# Fitting a nanobody to the helices of a DinB-like protein

How do you hold on to a helical surface that mixes positive charges, negative charges and patches of hydrophobic side chains? Every polar group that a binder covers gives up water and needs something in return. That is the problem posed by our target, a DinB-like domain-containing protein.

Here is the target: MAATDELATLFLEFSRKKLLNQYWPRLRECVAPLTPEQLWWRPNPASNSIGNLLLHLNGNVRQWLVASFNKDEDKRDRPAEFAAKEGAIAAELLAKLSATLDAAAAVLDRLTVAELLAPYEIQGYHVRGLDAVYQVVEHFGLHYGQIAYITKSLTGRDLGFHKELNKSGRAH

And here is our starting nanobody: EVQLQASGGGLVQAGGSLRLSCAASRSISKFISMGWYRQAPGKQRELVASIADFEPPKYPDSVKGRFAISRDNAENTVYLQMNSLKPEDTAVYYCNTEKTTTKEFWGQGTQVTVSS

Structure prediction before any mutation:
């Protein structure tokens, strides 16, 4: 296997694991117990609710990863993601994001070096396939962090994701 | 479709040990999680152990320190080492996988009976 092919395989495998095996289970644990009031709560009019962030994550993954690499029509309505204020419950938003993540995993499982190097036009940007995958993973992590922070603020719960590291006496 | 085959159950005296195995019909390296559950007659099925990437194994307090879950990706198998068994551990043990965010599979149970 050429070094470029091996690197692409590792990049795609780790990208998949970050989305499905790390961020998704942690995000689900944050969101699943939220009441509709907590789900749509905003600290002020300039800030987004967890509901907004879930719709936004769904739209980003679907546009940048699923639709782009499947050559599907781009149907994203990004303004609607942030205008939403009610209507859905946590289970519905999680089910929507879950289906999108499974579709993304299917794409990541089949992507080639040629597709990673190829040019794409997404959301008005001209990028390589590799940039699109990287952007999705980075963007997901960023908004997962916001969701986790808001969840702790609303519920006061310590989610315990790093307890074993604290037991070892290591910093953070 | 993933088929899970649980084995290793049996009759054991209190204080004894058993090791359960769960063999998957396909690669487990990409599964989100795998776990063991148990159900005693008349009770609800309960989580006993789970293993996933990026998190330490999880156990309920009732088995913590006595049970250990592990996996062997090369053999597509997950194990449950059960030590210091108690009569209260008597149940049918089921293995389970969360393959993707929407797909979950269950194995057939294996009976564990702990005599006093």
């Amino acid at each position: 296997m050429a070094a470029t092919d091996e690197l692409a395989t590792l990049f795609l495998e780790f990208s998949r694991k970050k989305l499905l095996n790390q961020y998704w289970p942690r995000l689900r644990e944050c969101v699943a117990p939220l009441t509709p009031e907590q789900l749509w709560w905003r600290p002020n009019p300039a800030s987004n609710s967890i509901g907004n962030l879930l719709l936004h994550l769904n739209g980003n993954v679907r546009q940048w990863l699923v639709a782009s690499f499947n050559k599907d029509e781009d149907k994203r309505d990004r303004p609607a993601e942030f205008a939403a204020k009610e209507g859905a419950i946590a289970a519905e938003l999680l089910a929507k994001l879950s289906a999108t993540l499974d579709a993304a995993a299917a794409v990541l499982d089949r992507l080639t070096v040629a597709e990673l190097l190829a040019p794409y036009e997404i959301q008005g940007y001209h990028v390589r396939g590799l940039d699109a995958v990287y952007q999705v993973v980075e963007h997901f992590g960023l908004h997962y962090g916001q969701i986790a922070y808001i969840t702790k603020s609303l519920t006061g719960r310590d989610l315990g994701f790093h307890k074993e590291l604290n037991k070892s006496g290591r910093a953070h | 479709e993933v088929q899970l085959q649980a084995s290793g159950g049996g009759l054991v005296q209190a204080g004894g040990s058993l090791r359960l195995s769960c063999a998957a019909s396909r690669s487990i390296s990409k599964f989100i999680s795998m776990g063991w559950y148990r159900q005693a007659p008349g009770k609800q099925r309960e989580l006993v152990a789970s293993i996933a990437d990026f998190e330490p194994p999880k156990y309920p307090d009732s088995v913590k320190g006595r049970f250990a879950i592990s996996r062997d990706n090369a053999e597509n198998t997950v194990y449950l080492q059960m030590n210091s068994l108690k009569p209260e551990d008597t149940a049918v043990y089921y293995c389970n996988t969360e393959k993707t965010t929407t797909k979950e599979f269950w194995g057939q149970g294996t009976q564990v009976t702990v005599s006093s």

Numbering runs sequentially along each chain, without an antibody numbering scheme. All structures and binding changes come from a model's assessment of each variant's interface, and none is measured. At each step, a script edits the best design so far, which we call the reference.

## 1. Thr102Tyr

Thr102Tyr versus the reference: much weaker predicted binding. The binder's Thr102, in CDR3, rests against target Ser98 and hydrogen-bonds to target Asp102 through both side chain and backbone. With tyrosine, the model finds no convincing placement. Presumably the large ring cannot hold its hydroxyl so close to the helix. We keep threonine.

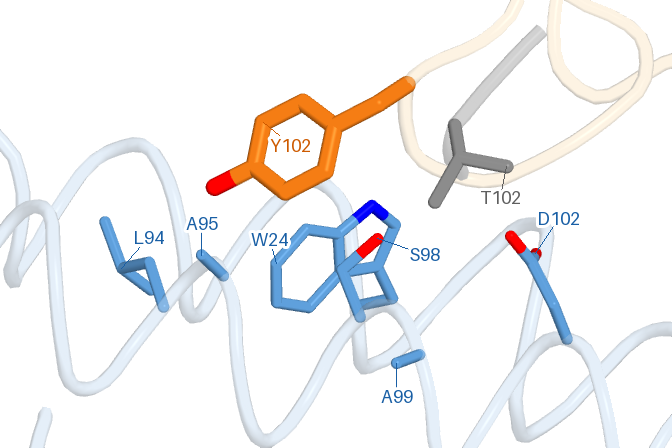
Thr102Tyr near target Ser98 and Asp102, with the old side chain gray, the new one orange and target residues blue. Only one of the repeated predictions is pictured each time, with dashes for its possible hydrogen bonds; the text goes by what most predictions agree on, which may be fewer bonds.

## 2. Lys30Asn/Ile32Ser/Thr102Asn

It seems that Lys30Asn/Ile32Ser/Thr102Asn is strongly unfavorable to predicted binding. In CDR1, Lys30 forms a salt bridge with target Asp109, and Ile32 leans on target Leu20. These edits remove that charge and that hydrophobic side chain while also changing CDR3. No reliable pose emerges, and we cannot apportion the blame. The reference stands.

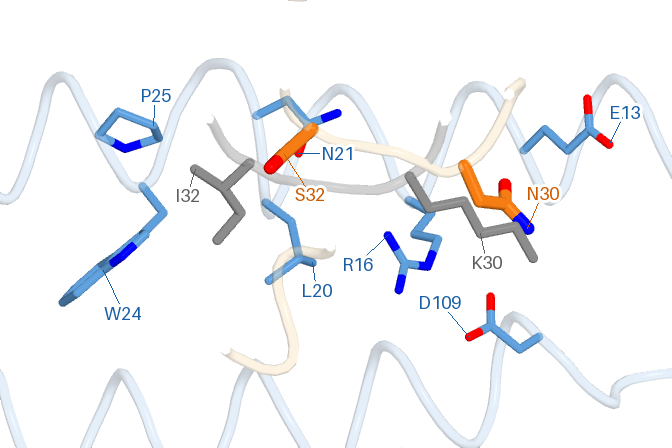
Lys30Asn and Ile32Ser beside target Arg16, Leu20 and Asp109.

## 3. Ala52Ser/Pro57Asp/Thr101Ala

Looking at Ala52Ser/Pro57Asp/Thr101Ala, the predicted verdict is favorable. Neither CDR2 position, 52 or 57, touches the target steadily before or after. In CDR3, alanine gives up threonine's hydrogen bonds to target Ser98 and its contact with Leu20, but still nestles against Trp24 and Ser98 and keeps a backbone hydrogen bond to Asp102. The binder's Glu55 also reaches target Arg26. These contacts do not clearly explain the gain. We carry all three edits forward.

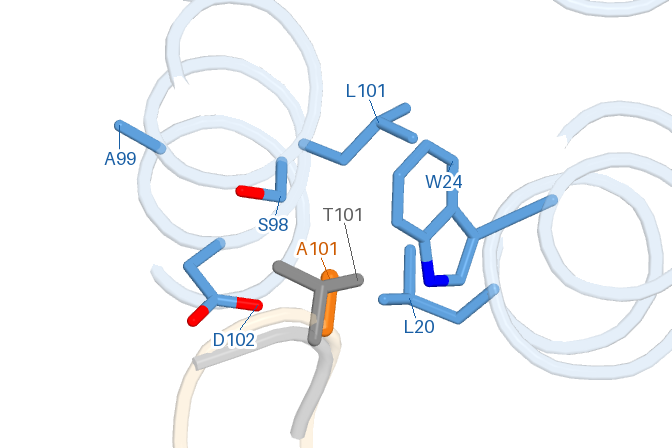
Thr101Ala among target Leu20, Trp24, Ser98 and Asp102.

## 4. Thr100Ser

The Thr100Ser variant, set against the reference, is predicted to be an equivalent binder. Either side chain at this CDR3 position hydrogen-bonds to target Asp102, which suggests that the hydroxyl does the work and the methyl adds little. Threonine stays.

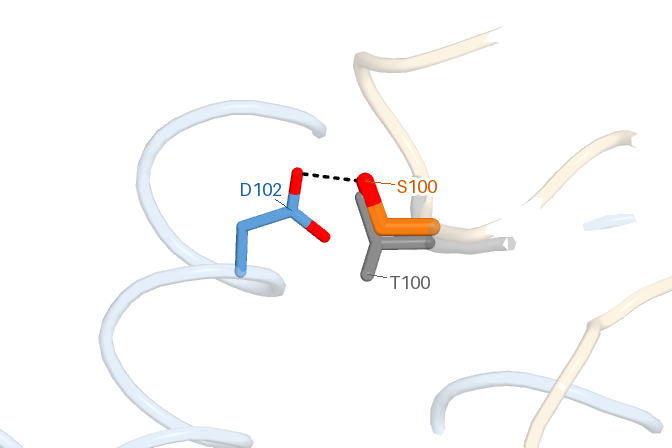
Thr100Ser next to target Asp102.

## 5. Ser29Val/Phe54Pro

Ser29Val/Phe54Pro versus the reference: stronger predicted binding. Ser29 in CDR1 only grazes target Lys17, and valine has no lasting contact. Phe54 in CDR2 lies across target Lys17, Asn21 and Gln22, with a backbone hydrogen bond to Arg26; proline retains only the Lys17 contact.

The neighbors adjust. The binder's Asp53 now bonds to target Asn21 through its backbone instead of its side chain, and Phe31 loses its bond to that residue. Glu55 settles against target Gln22, while Lys30 rests on Asp109 and escapes a close like-charge approach to Arg16. Perhaps proline stiffens the loop helpfully, though valine may contribute too. Both edits join the reference.

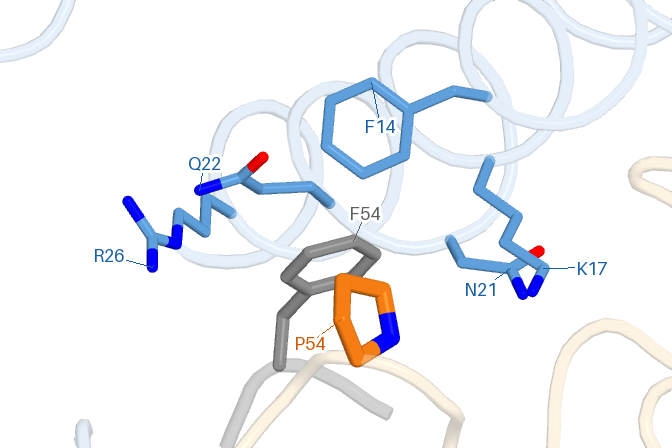
Phe54Pro beside target Lys17, Asn21, Gln22 and Arg26.

## 6. Ser52Ala/Ala101Thr

It seems that Ser52Ala/Ala101Thr is inconsequential for predicted binding. Either residue at 52 just brushes target Asn21. Threonine regains its hydrogen bonds to target Ser98 and Asp102, but the pose shifts: the binder's Thr100 loses its bond to Asp102, and Thr102 loses its backbone bond and its contact with Ser98. Gains and losses may cancel.

Notice that this undoes two edits from step 3, hinting that Pro57Asp mattered there, although it is never tested alone. The reference is unchanged.

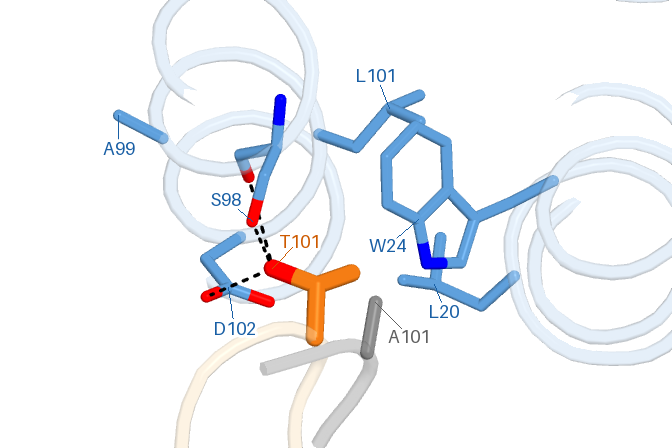
Ala101Thr facing target Trp24, Ser98 and Asp102.

## 7. Lys30Ile/Ser52Thr/Thr102Tyr

Looking at Lys30Ile/Ser52Thr/Thr102Tyr, the predicted verdict is very unfavorable. The model cannot settle on a pose. Isoleucine cannot form the salt bridge to target Asp109, and threonine adds a methyl near Asn21. But Thr102Tyr was damaging by itself in step 1, so we learn little about its companions. We discard all three.

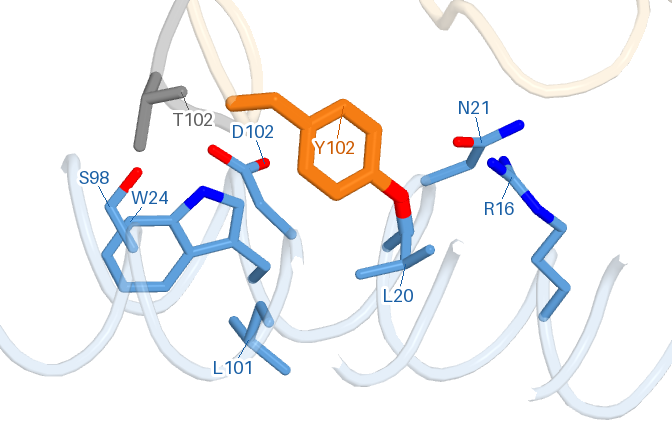
Thr102Tyr with target Trp24, Ser98 and Asp102.

## 8. Ile32Leu/Thr100Ser/Thr102Ala

The Ile32Leu/Thr100Ser/Thr102Ala variant is predicted to bind far more weakly than the reference. The pose shifts, yet leucine still meets target Leu20 and serine still bonds to Asp102. Alanine keeps its backbone bond to target Asp102 but loses the side-chain bond and the contact with Ala99. Since Thr100Ser was neutral earlier, the missing hydroxyl at 102 is a likely cause, though leucine's different shape could matter. We keep none of these edits.

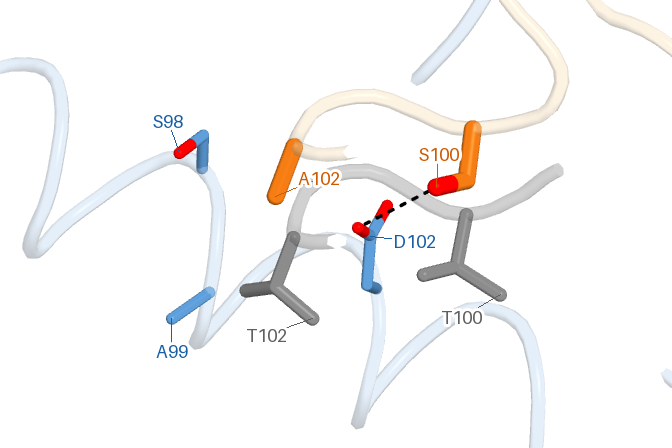
Thr102Ala and Thr100Ser near target Ser98, Ala99 and Asp102.

## 9. Lys99Tyr

Lys99Tyr versus the reference: stronger predicted binding. Neither residue at this CDR3 position touches the target consistently, so contacts offer no explanation. Tyrosine might support the loop's shape, or removing a positive charge might help near a site rich in lysine and arginine. We adopt it.

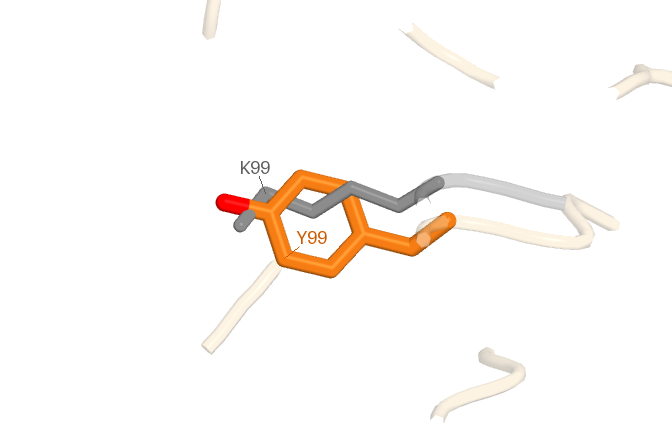
Lys99Tyr, with no target residue close enough to be drawn.

## 10. Ile32Ser/Asp53Val/Ala101Ile

It seems that Ile32Ser/Asp53Val/Ala101Ile is severely unfavorable to predicted binding. Serine removes the hydrophobic partner of target Leu20, valine removes the charge paired with Lys17, and isoleucine adds bulk where alanine meets Trp24 and Ser98. Any of these could explain why no credible pose appears. The reference holds.

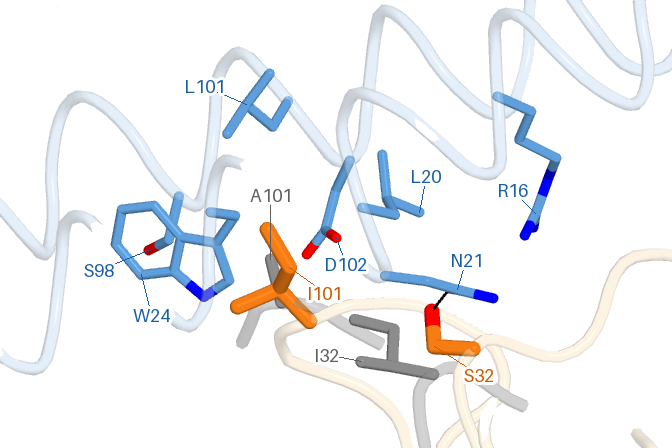
Ala101Ile and Ile32Ser near target Leu20, Trp24 and Ser98.

## 11. Glu55Leu/Ala101Leu

Looking at Glu55Leu/Ala101Leu, the predicted verdict is strongly unfavorable. In CDR2, leucine still touches target Gln22 but forfeits glutamate's hydrogen bond to it and the salt bridge to Arg26. In CDR3, leucine reaches further than alanine, adding contact with the target's Leu20, Leu101 and Asp102. That extra contact evidently does not rescue the pair, and it may even be crowding. We leave both behind.

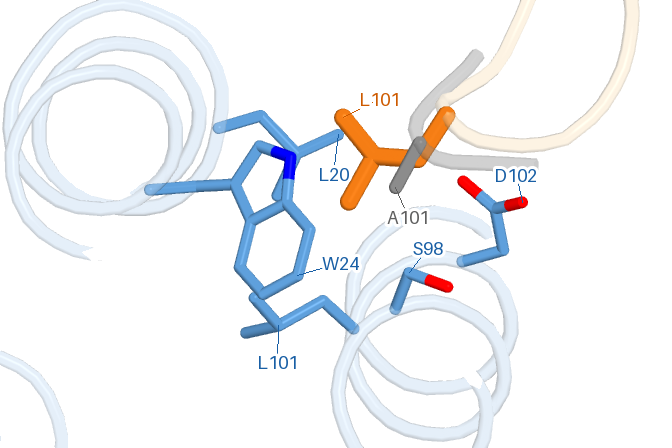
Ala101Leu among target Leu20, Trp24, Ser98, Leu101 and Asp102.

## 12. Glu55Gln

The Glu55Gln variant, set against the reference, is a weaker binder in the prediction. This is a clean comparison, with nearly the same shape but no charge. Glutamine still lies against target Gln22, and it hydrogen-bonds to Arg26 and the backbone of Asn21. The salt bridge to Arg26 and the hydrogen bond to Gln22 are gone, so we infer that the carboxylate matters. Glutamate stays.

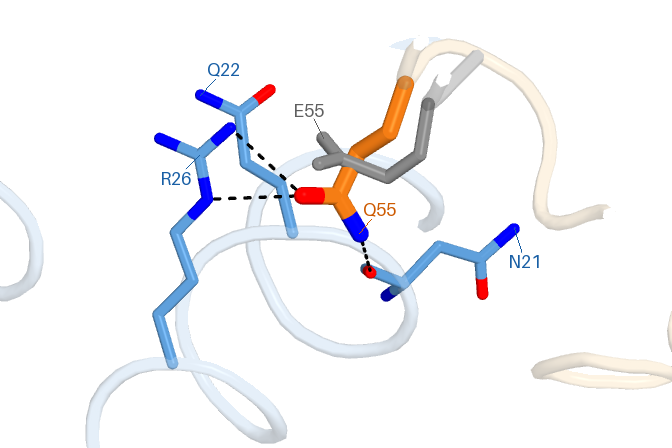
Glu55Gln beside target Asn21, Gln22 and Arg26.

## 13. Pro54Arg

Pro54Arg versus the reference: far weaker predicted binding. Proline now sits against target Phe14, whereas arginine yields no dependable pose. Phenylalanine once fitted here, so size alone is an unlikely explanation. More plausibly, a flexible, positive side chain is unwelcome beside a hydrophobic ring and target Lys17. We retain proline.

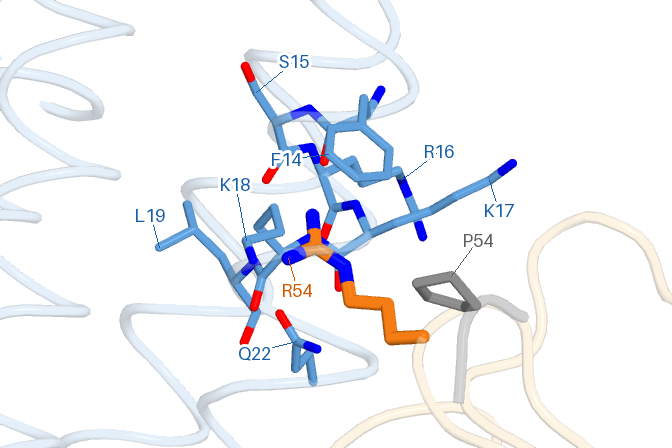
Pro54Arg, laid onto the earlier design's pose, near target Phe14, Lys17 and Gln22.

## 14. Glu55Ser/Thr100Tyr

It seems that Glu55Ser/Thr100Tyr is highly unfavorable to predicted binding. Serine cannot make glutamate's salt bridge to target Arg26, and tyrosine puts a ring where a small hydroxyl-bearing residue bonds to Asp102. The model offers no trustworthy placement, and we cannot separate the effects. The reference remains.

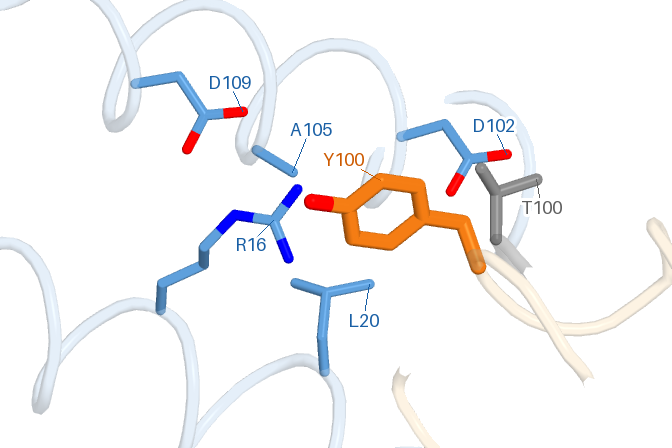
Thr100Tyr, laid onto the earlier design's pose, near target Arg16, Leu20 and Asp102.

## 15. Ser52Met

Looking at Ser52Met, the predicted verdict is very unfavorable. Serine only skims target Asn21, while methionine presses against Asn21 and Pro25. Meanwhile the binder's Asp53 loses its salt bridge to target Lys17, and Glu55 loses its hold on Gln22. The longer side chain probably props CDR2 away from its partners. We keep serine.

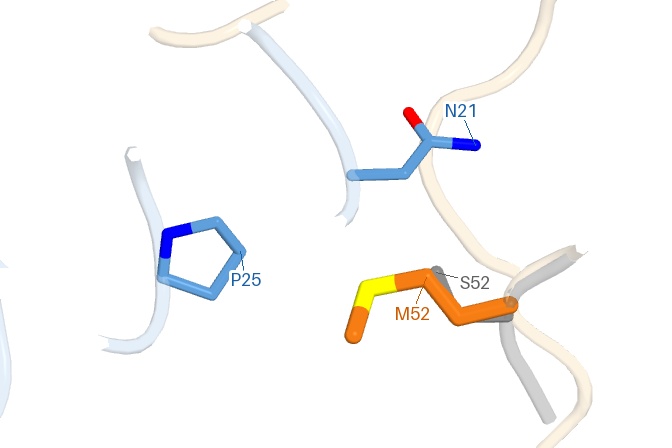
Ser52Met against target Asn21 and Pro25.

## What this target asks of a binder

Our best design comes from step 9 and carries Ser29Val/Ala52Ser/Phe54Pro/Pro57Asp/Lys99Tyr/Thr101Ala. It is predicted to bind far better than the start, though the model is only moderately confident in its interface.

Here is its sequence: EVQLQASGGGLVQAGGSLRLSCAASRSIVKFISMGWYRQAPGKQRELVASISDPEPDKYPDSVKGRFAISRDNAENTVYLQMNSLKPEDTAVYYCNTEYTATKEFWGQGTQVTVSS

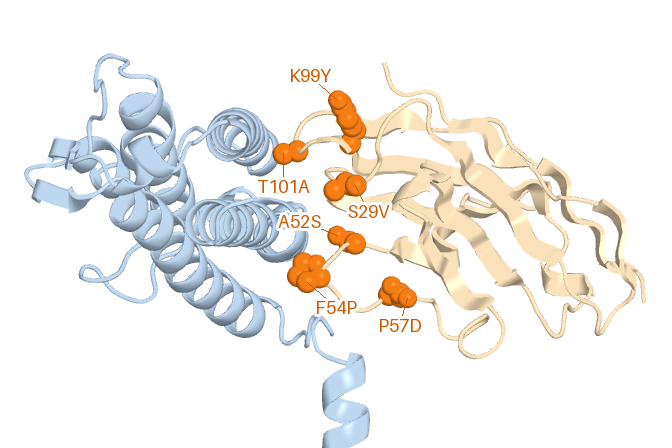
The final complex, with the target pale blue, the binder pale orange and side chains that differ from the start as orange spheres.

The predictions favor complementary charges, most clearly the binder's Glu55 opposite target Arg26. The modelled interface also pairs the binder's Lys30 with Asp109, Asp53 with Lys17, Glu98 with Arg28 and framework Lys64 with Glu164, although none of these is tested alone.

Around target Asp102, they favor compact CDR3 residues: threonine or serine at 100, alanine or threonine at 101, and threonine at 102. Modest hydrophobic contacts complete the fit, with Ile32 against target Leu20 and Pro54 against Phe14. Away from the interface, Tyr99 is favored, while Val29 and Asp57 come with favorable combinations.

They argue against removing the charge at binder position 55, placing arginine at 54, or adding bulk at 52 or 102. Large residues at 100 and 101 are also suspect, though tried only in combination. On this surface, the predictions favor small side chains that let the polar partners meet.